The target was a DjlA co-chaperone N-terminal domain-containing protein from Candidatus Sumerlaeota, possibly one domain of it: MDNTTRKLVKLLQFTPDQIYHLFCLALCLTWADGAVSQKEGETLTRLGFGLGLSPEDIQALTENAESAIRETSLADVIAFSLASLKKSLTPEQMSGAKEILRFVAKSDREVPPNEKALLELIEELWKD

The starting binder was a 121-residue nanobody: QVQLQESGGGLVQPGGSLRLSCAASGRTSDTLYTSWFRQAPGKEREFVATAFKKGDLKFYADSVQGRFTVSRDNAKNTVYLQMNSLKPEDTAVYYCAILIIDDSYNVYRYWGQGTQVTVSS

In silico complex, binder last:
């Protein structure tokens, strides 16, 4: 995550529920095309540090998001997180959340097909 | 408001194939995706596959990856589950479910009544 994006994220002051749903979407992006790579796991950790979270908090958020996916489905977690964030994010927070999610999807040089499709879905659903 | 009808279940030998259909009627214009779930006797309902209405976004449970394919015919409001290389462990009642997000971002889910798939042996 570049320095400009990191500073913007801190200024936006996401609530704990918004952070949870952002982590859910980020995890869904990394799982969209199958098993999570080591690089993708490192990207989620860097996201958490950029949000000001401790390593313990990052691990707890990740475990909670993984549990939600296993208890329901990847699609359900995507749908509920998108809906919750759309209702609660300010326009400035939404712009920052999109940048955060684009950063997560670009952790590899190429964006896999399901990650690309999910980013396009987010852009479509978060239009006014 | 939305009715779902599964079809295509039946009895098949191990290694065989079946195609399930999930036909939707009613107010389906705000559909986000259609999912397949299954429930074996004495077990909890488990996720199988999802097809989003827009784009090519599809998800599969690990246990069916590579064997099952989900697809959509939007003209018929129907989602299909092609099940190949069937195993006795695939024996279950298969349910489809539709997820709708309205203009106020409220989420609604509707279920079909299920169709039985039995893989003999």

The site was mostly helical. With each chain numbered sequentially, the nanobody's CDR1 lay over target A75, D76 and A79. CDR2 covered a largely nonpolar patch running from target A32, L74 and I78 to N114, A117, L118 and L121, while CDR3 reached target D76, F80, A83, K86, K87 and L125. All structures and outcomes here were computed by a prediction model, and none was confirmed experimentally.

## Step 1: L32F + L99Q

L32F + L99Q scored below the starting design. In CDR1, F32 kept the leucine's contact with target A79 and added L121, while position 99 in CDR3 only grazed the target either way. Binder I101 gained contact with A79, but Y105 lost its hydrogen bond to the target's L125 backbone and V107 left target F80. Those CDR3 losses may have outweighed the gains, though neither mutation was tested alone.

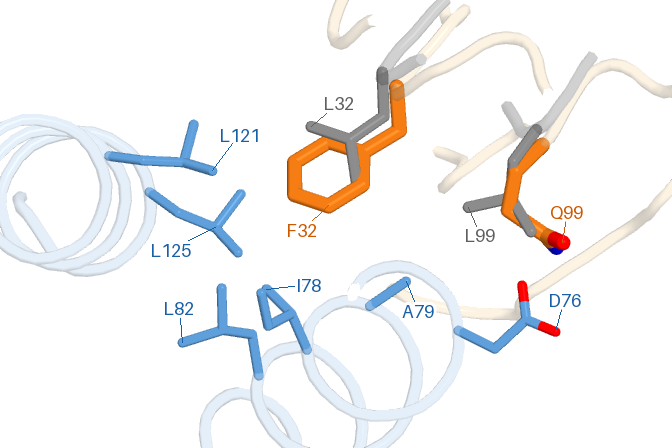
L32F + L99Q near target D76, A79, L121 and L125, with old side chains gray, new ones orange and target residues blue. Throughout, dashed lines are the polar contacts of just the one model drawn; the discussion ignores those that don't recur across predictions.

## Step 2: F59R + S104K

Predicted affinity decreased sharply with F59R + S104K, and the variant could not be placed reliably on the target. In CDR2, F59 had sat among target A32, L74, A75 and I78, nonpolar surroundings ill suited to arginine. Binder S104 had only brushed target K87, where a lysine might be repelled. Either change could have contributed.

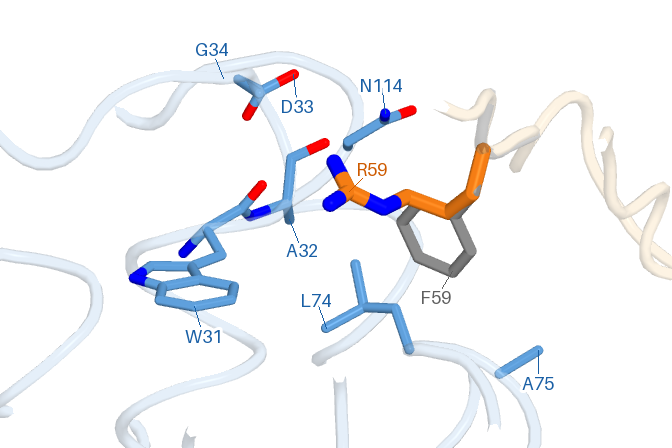
F59R, overlaid on the earlier design's pose, with target A32, L74, A75 and N114.

## Step 3: Y33H

Y33H underperformed the starting design in silico. The CDR1 tyrosine had rested on target A75 and A79 and hydrogen-bonded to D76 and the backbone of A75 and D76. Histidine kept only the A75 packing. Binder F52 and L99 picked up target I78 and A79 respectively, but the smaller, more polar ring probably covered this surface less well.

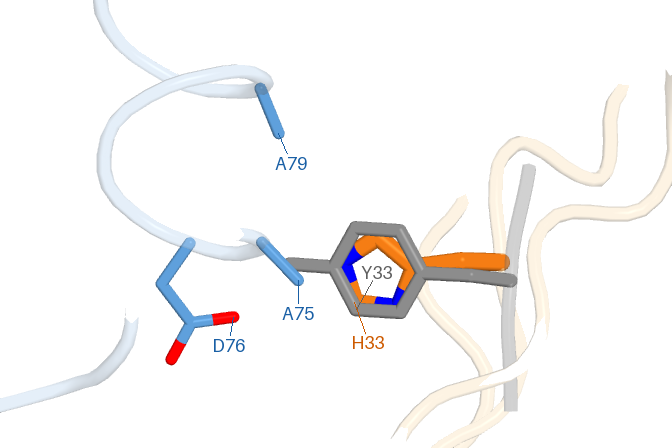
Y33H beside target A75, D76 and A79.

## Step 4: V107I

V107I scored above the starting design. The CDR3 valine had touched only target F80, whereas isoleucine also reached A79 and A83. Its extra carbon likely filled space over the two alanines, whose short side chains leave room on a helix face. This became the working design.

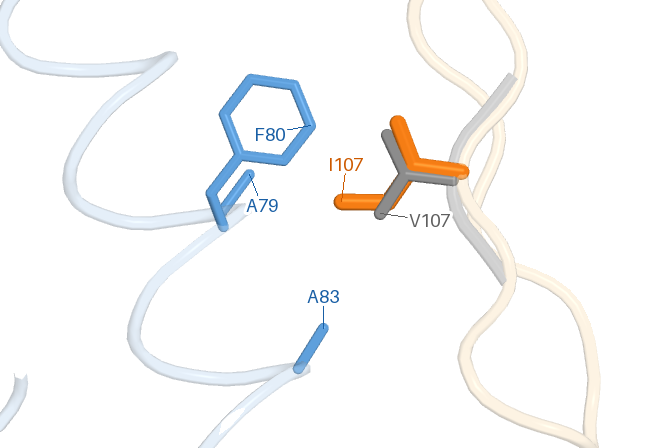
V107I with target A79, F80 and A83.

## Step 5: Y33W + S104G

Y33W + S104G fell far below the working design. Tryptophan lay against target A75 and D76 without the tyrosine's hydrogen bonds or its A79 contact, which binder L99 picked up. G104, like the serine, hardly met target K87. The indole may have been too bulky, or glycine may have loosened CDR3.

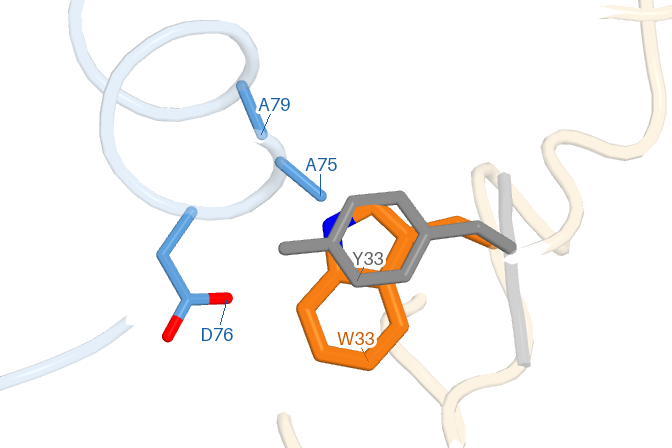
Y33W next to target A75, D76 and A79.

## Step 6: Y33F

With Y33F, predicted affinity increased. Phenylalanine packed against target A75 and D76, giving up the tyrosine's hydrogen bonds and A79 contact, while binder Y105 gained packing on target L125. The hydroxyl was apparently dispensable, perhaps because its bonds did not repay the cost of removing it from water. The working design now carried Y33F + V107I.

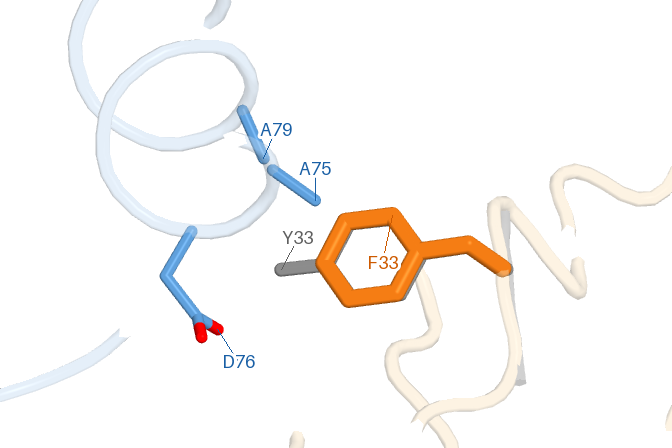
Y33F and target residues A75, D76 and A79.

## Step 7: F59Y

F59Y underperformed the working design in silico. Tyrosine still met target A32, L74 and I78 but lost A75. The added hydroxyl probably fitted poorly in this nonpolar pocket and shifted the ring.

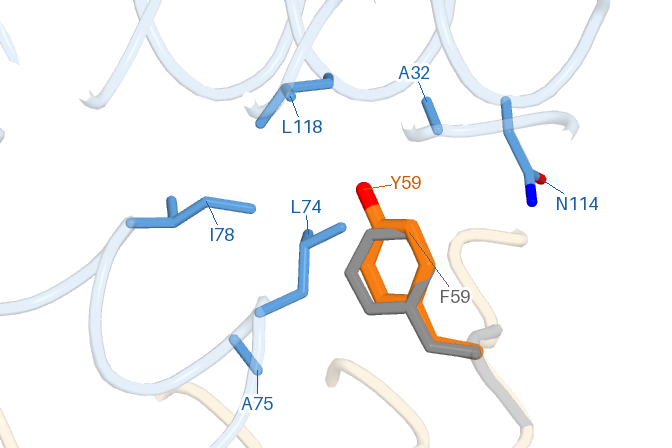
F59Y among target A32, L74, A75 and I78.

## Step 8: K54H

K54H scored about level with the working design and was not kept. The CDR2 lysine had by now formed a salt bridge with target E124, whereas histidine made no lasting contact. Packing on target L125 also passed from binder Y105 to L32. The salt bridge seemed to be worth little, as is common for exposed charge pairs.

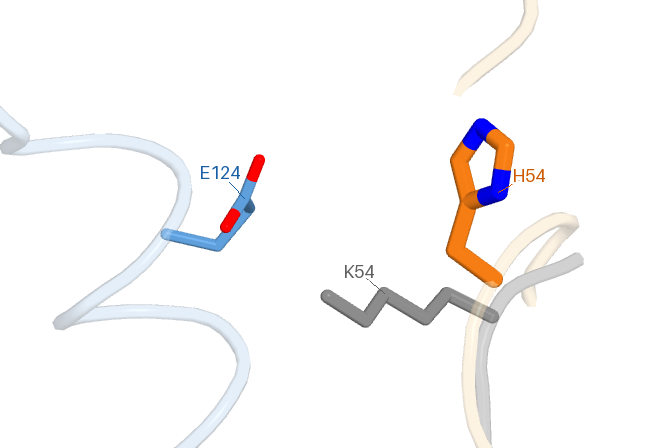
K54H near target E124.

## Step 9: K54L + G55V

K54L + G55V outperformed the working design in silico. L54 traded the salt bridge with target E124 for packing on L121. V55, replacing a glycine with no stable contact, settled against target A117, E120 and L121. Target L125 again switched from binder Y105 to L32, as it had without benefit in step 8. Broader nonpolar coverage of this helix was the likely gain, though its split between the mutations was unknown. Both joined the working design.

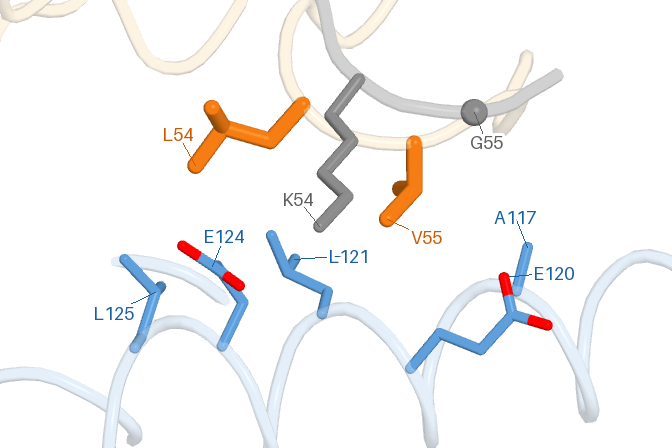
K54L + G55V with target A117, E120, L121 and E124.

## Step 10: F52M + Y105S

Predicted affinity decreased for F52M + Y105S. In CDR2, methionine preserved the phenylalanine's contacts with target A75 and L121. In CDR3, serine still touched target A83 and K87 but lost the tyrosine's K86 packing and its hydrogen bonds to K87 and the L125 backbone. The visible losses were at 105, although a flexible methionine might also have packed less firmly than a ring.

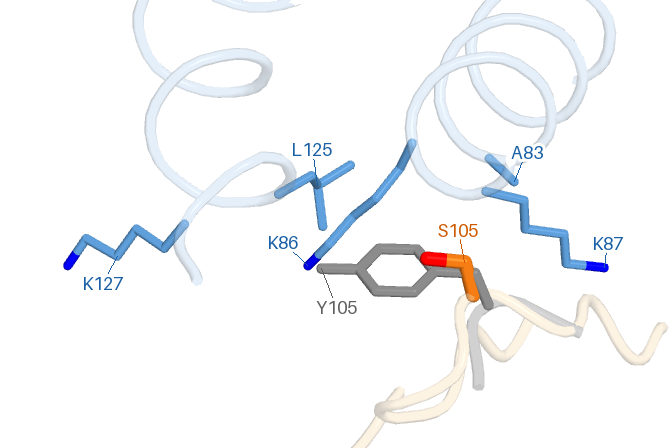
Y105S beside target A83, K86, K87 and L125.

## Step 11: F33A

F33A scored below the working design. Alanine had no persistent contact where the ring had covered target A75 and D76. Nearby, binder L32 moved from target L125 to L121, F52 gained I78, L99 gained A75 and F59 lost A75. This rearrangement apparently could not make up for the missing ring.

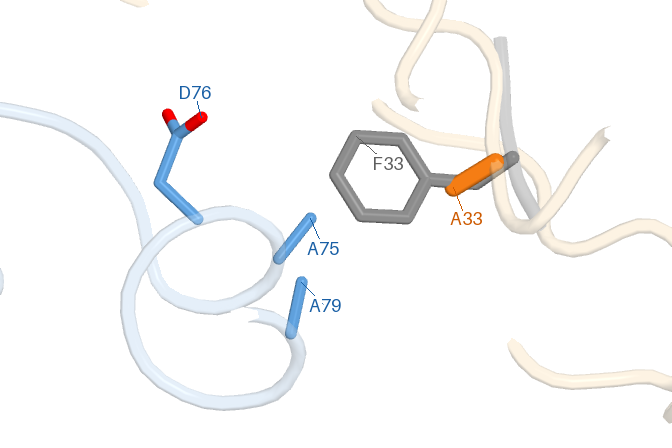
F33A with target A75, D76 and A79.

## Step 12: L57F + N106D

L57F + N106D underperformed in silico. In CDR2, F57 retained the leucine's contacts with target N114, A117 and L118 and added A32 and I78, exactly the residues that binder F59 lost. The two rings seemed to compete for one pocket. In CDR3, D106 turned a hydrogen bond with target K87 into a salt bridge, whose separate effect could not be judged.

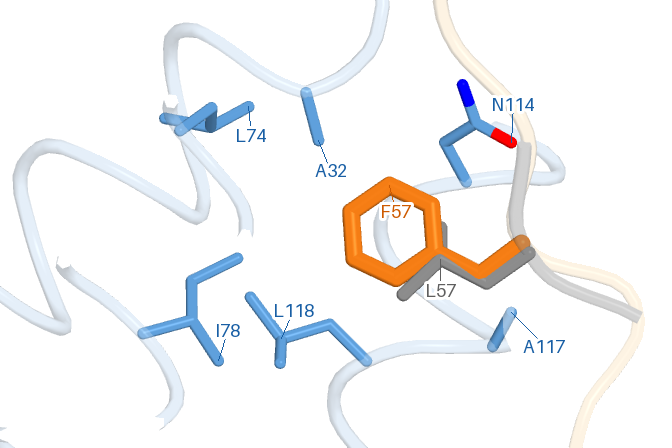
L57F among target A32, I78, N114, A117 and L118.

## Step 13: F33E

F33E lowered predicted affinity relative to the working design. Glutamate gave up the ring's packing on target A75 and D76 and put a negative charge close to that aspartate. Lost coverage and repulsion probably both contributed.

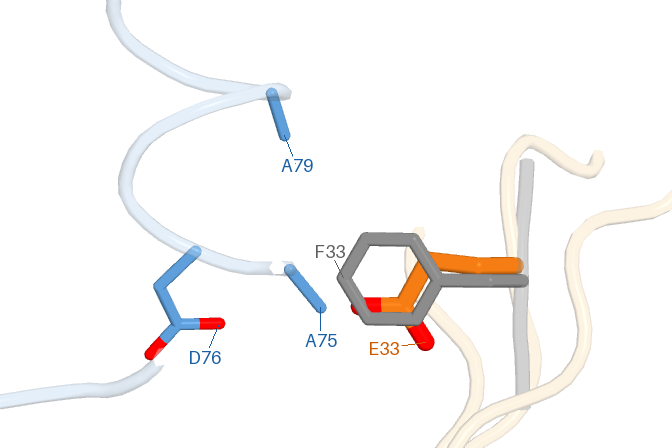
F33E near target A75, D76 and A79.

## Step 14: R109Q

R109Q left predicted affinity essentially unchanged, so arginine stayed. Its salt bridge from CDR3 to target D76 dwindled to a glancing contact with glutamine, while binder F33 and L99 both gained packing on target A79. Either the bridge contributed little or the new packing offset its loss.

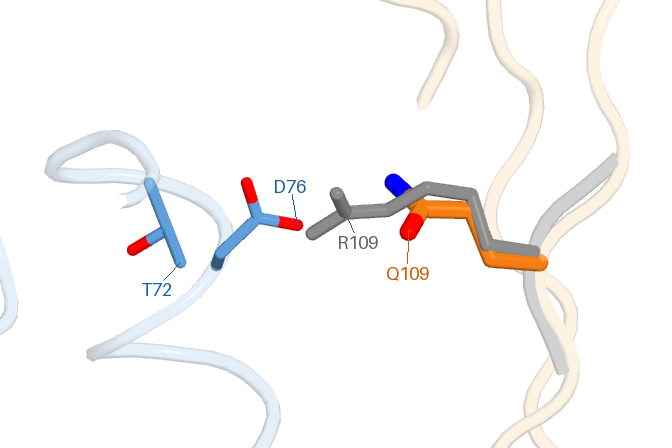
R109Q with target T72 and D76.

## Step 15: N106Y

N106Y performed on a par with the working design in silico and was not adopted. Asparagine had hydrogen-bonded to target K87, which tyrosine only skimmed. That bond appeared to matter little, and the ring found no substantial surface to cover.

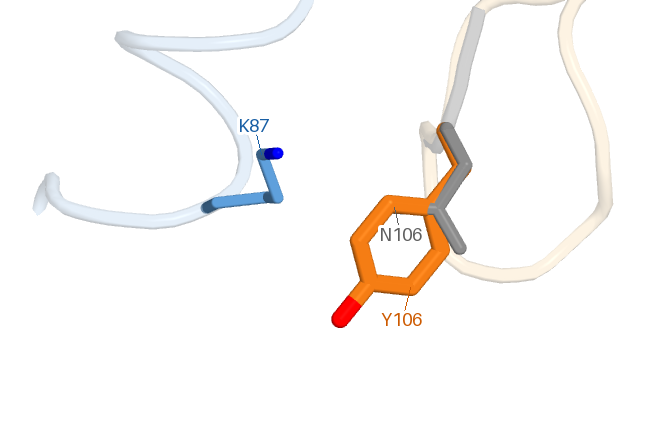
N106Y beside target K87.

## Step 16: L32K + F59L

L32K + F59L scored far below the working design. Binder K32 kept target L125 but lost A79, and L59 held only L74, leaving target A32, A75 and I78. The losses spread: binder V55 left target A117, I107 left A79, and K58 lost its backbone hydrogen bond to N114. Binder F33 and L99 did gain A79. An underfilled pocket at 59 and a charge at 32 could both have unsettled the interface.

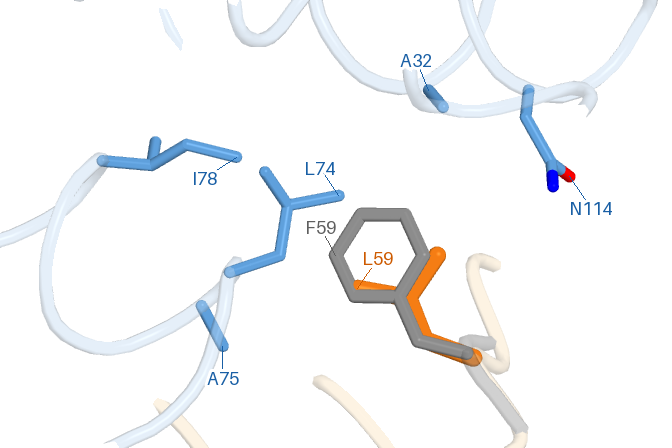
F59L among target A32, L74, A75, I78 and N114.

## The final design

The best design was the one from step 9, carrying Y33F + K54L + G55V + V107I. It scored far above the start, and its interface was predicted with confidence.

Its sequence was: QVQLQESGGGLVQPGGSLRLSCAASGRTSDTLFTSWFRQAPGKEREFVATAFKLVDLKFYADSVQGRFTVSRDNAKNTVYLQMNSLKPEDTAVYYCAILIIDDSYNIYRYWGQGTQVTVSS

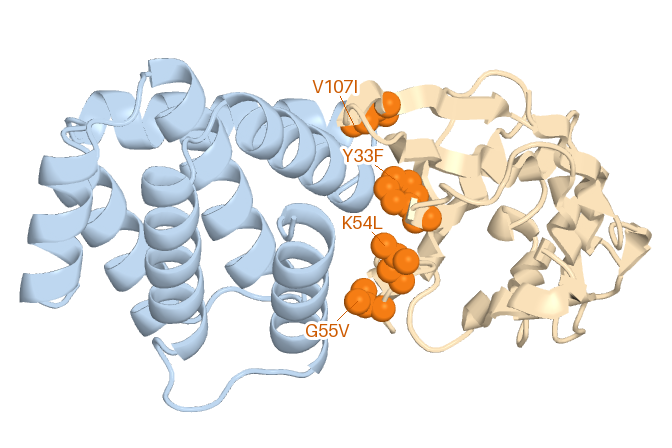
The whole final complex, with the target pale blue, the binder pale orange and side chains that differ from the start as orange spheres.

## What this target wants

The predictions favored well-fitted nonpolar side chains across the helices. At binder position 33, over target A75 and D76, phenylalanine did best: it beat tyrosine, while histidine, alanine and glutamate each cost predicted affinity. At 59, phenylalanine suited the pocket of target A32, L74, A75 and I78, and even an added hydroxyl was disfavored. Isoleucine at 107 was preferred to valine over target A79, F80 and A83, and leucine with valine at 54 and 55 extended coverage around target L121.

Binder L32, F52, L57 and Y105 also carried the interface and look worth keeping, although they were changed only in pairs. The side-chain salt bridges and hydrogen bond at 54, 109 and 106 could each be removed with little predicted effect.

The predictions argued against a negative charge at 33 beside target D76. More tentatively, since these came from paired mutations, they argued against tryptophan at 33, a charge at 32 or 59, a smaller side chain at 59 or 105, and a ring at 57 that crowds F59.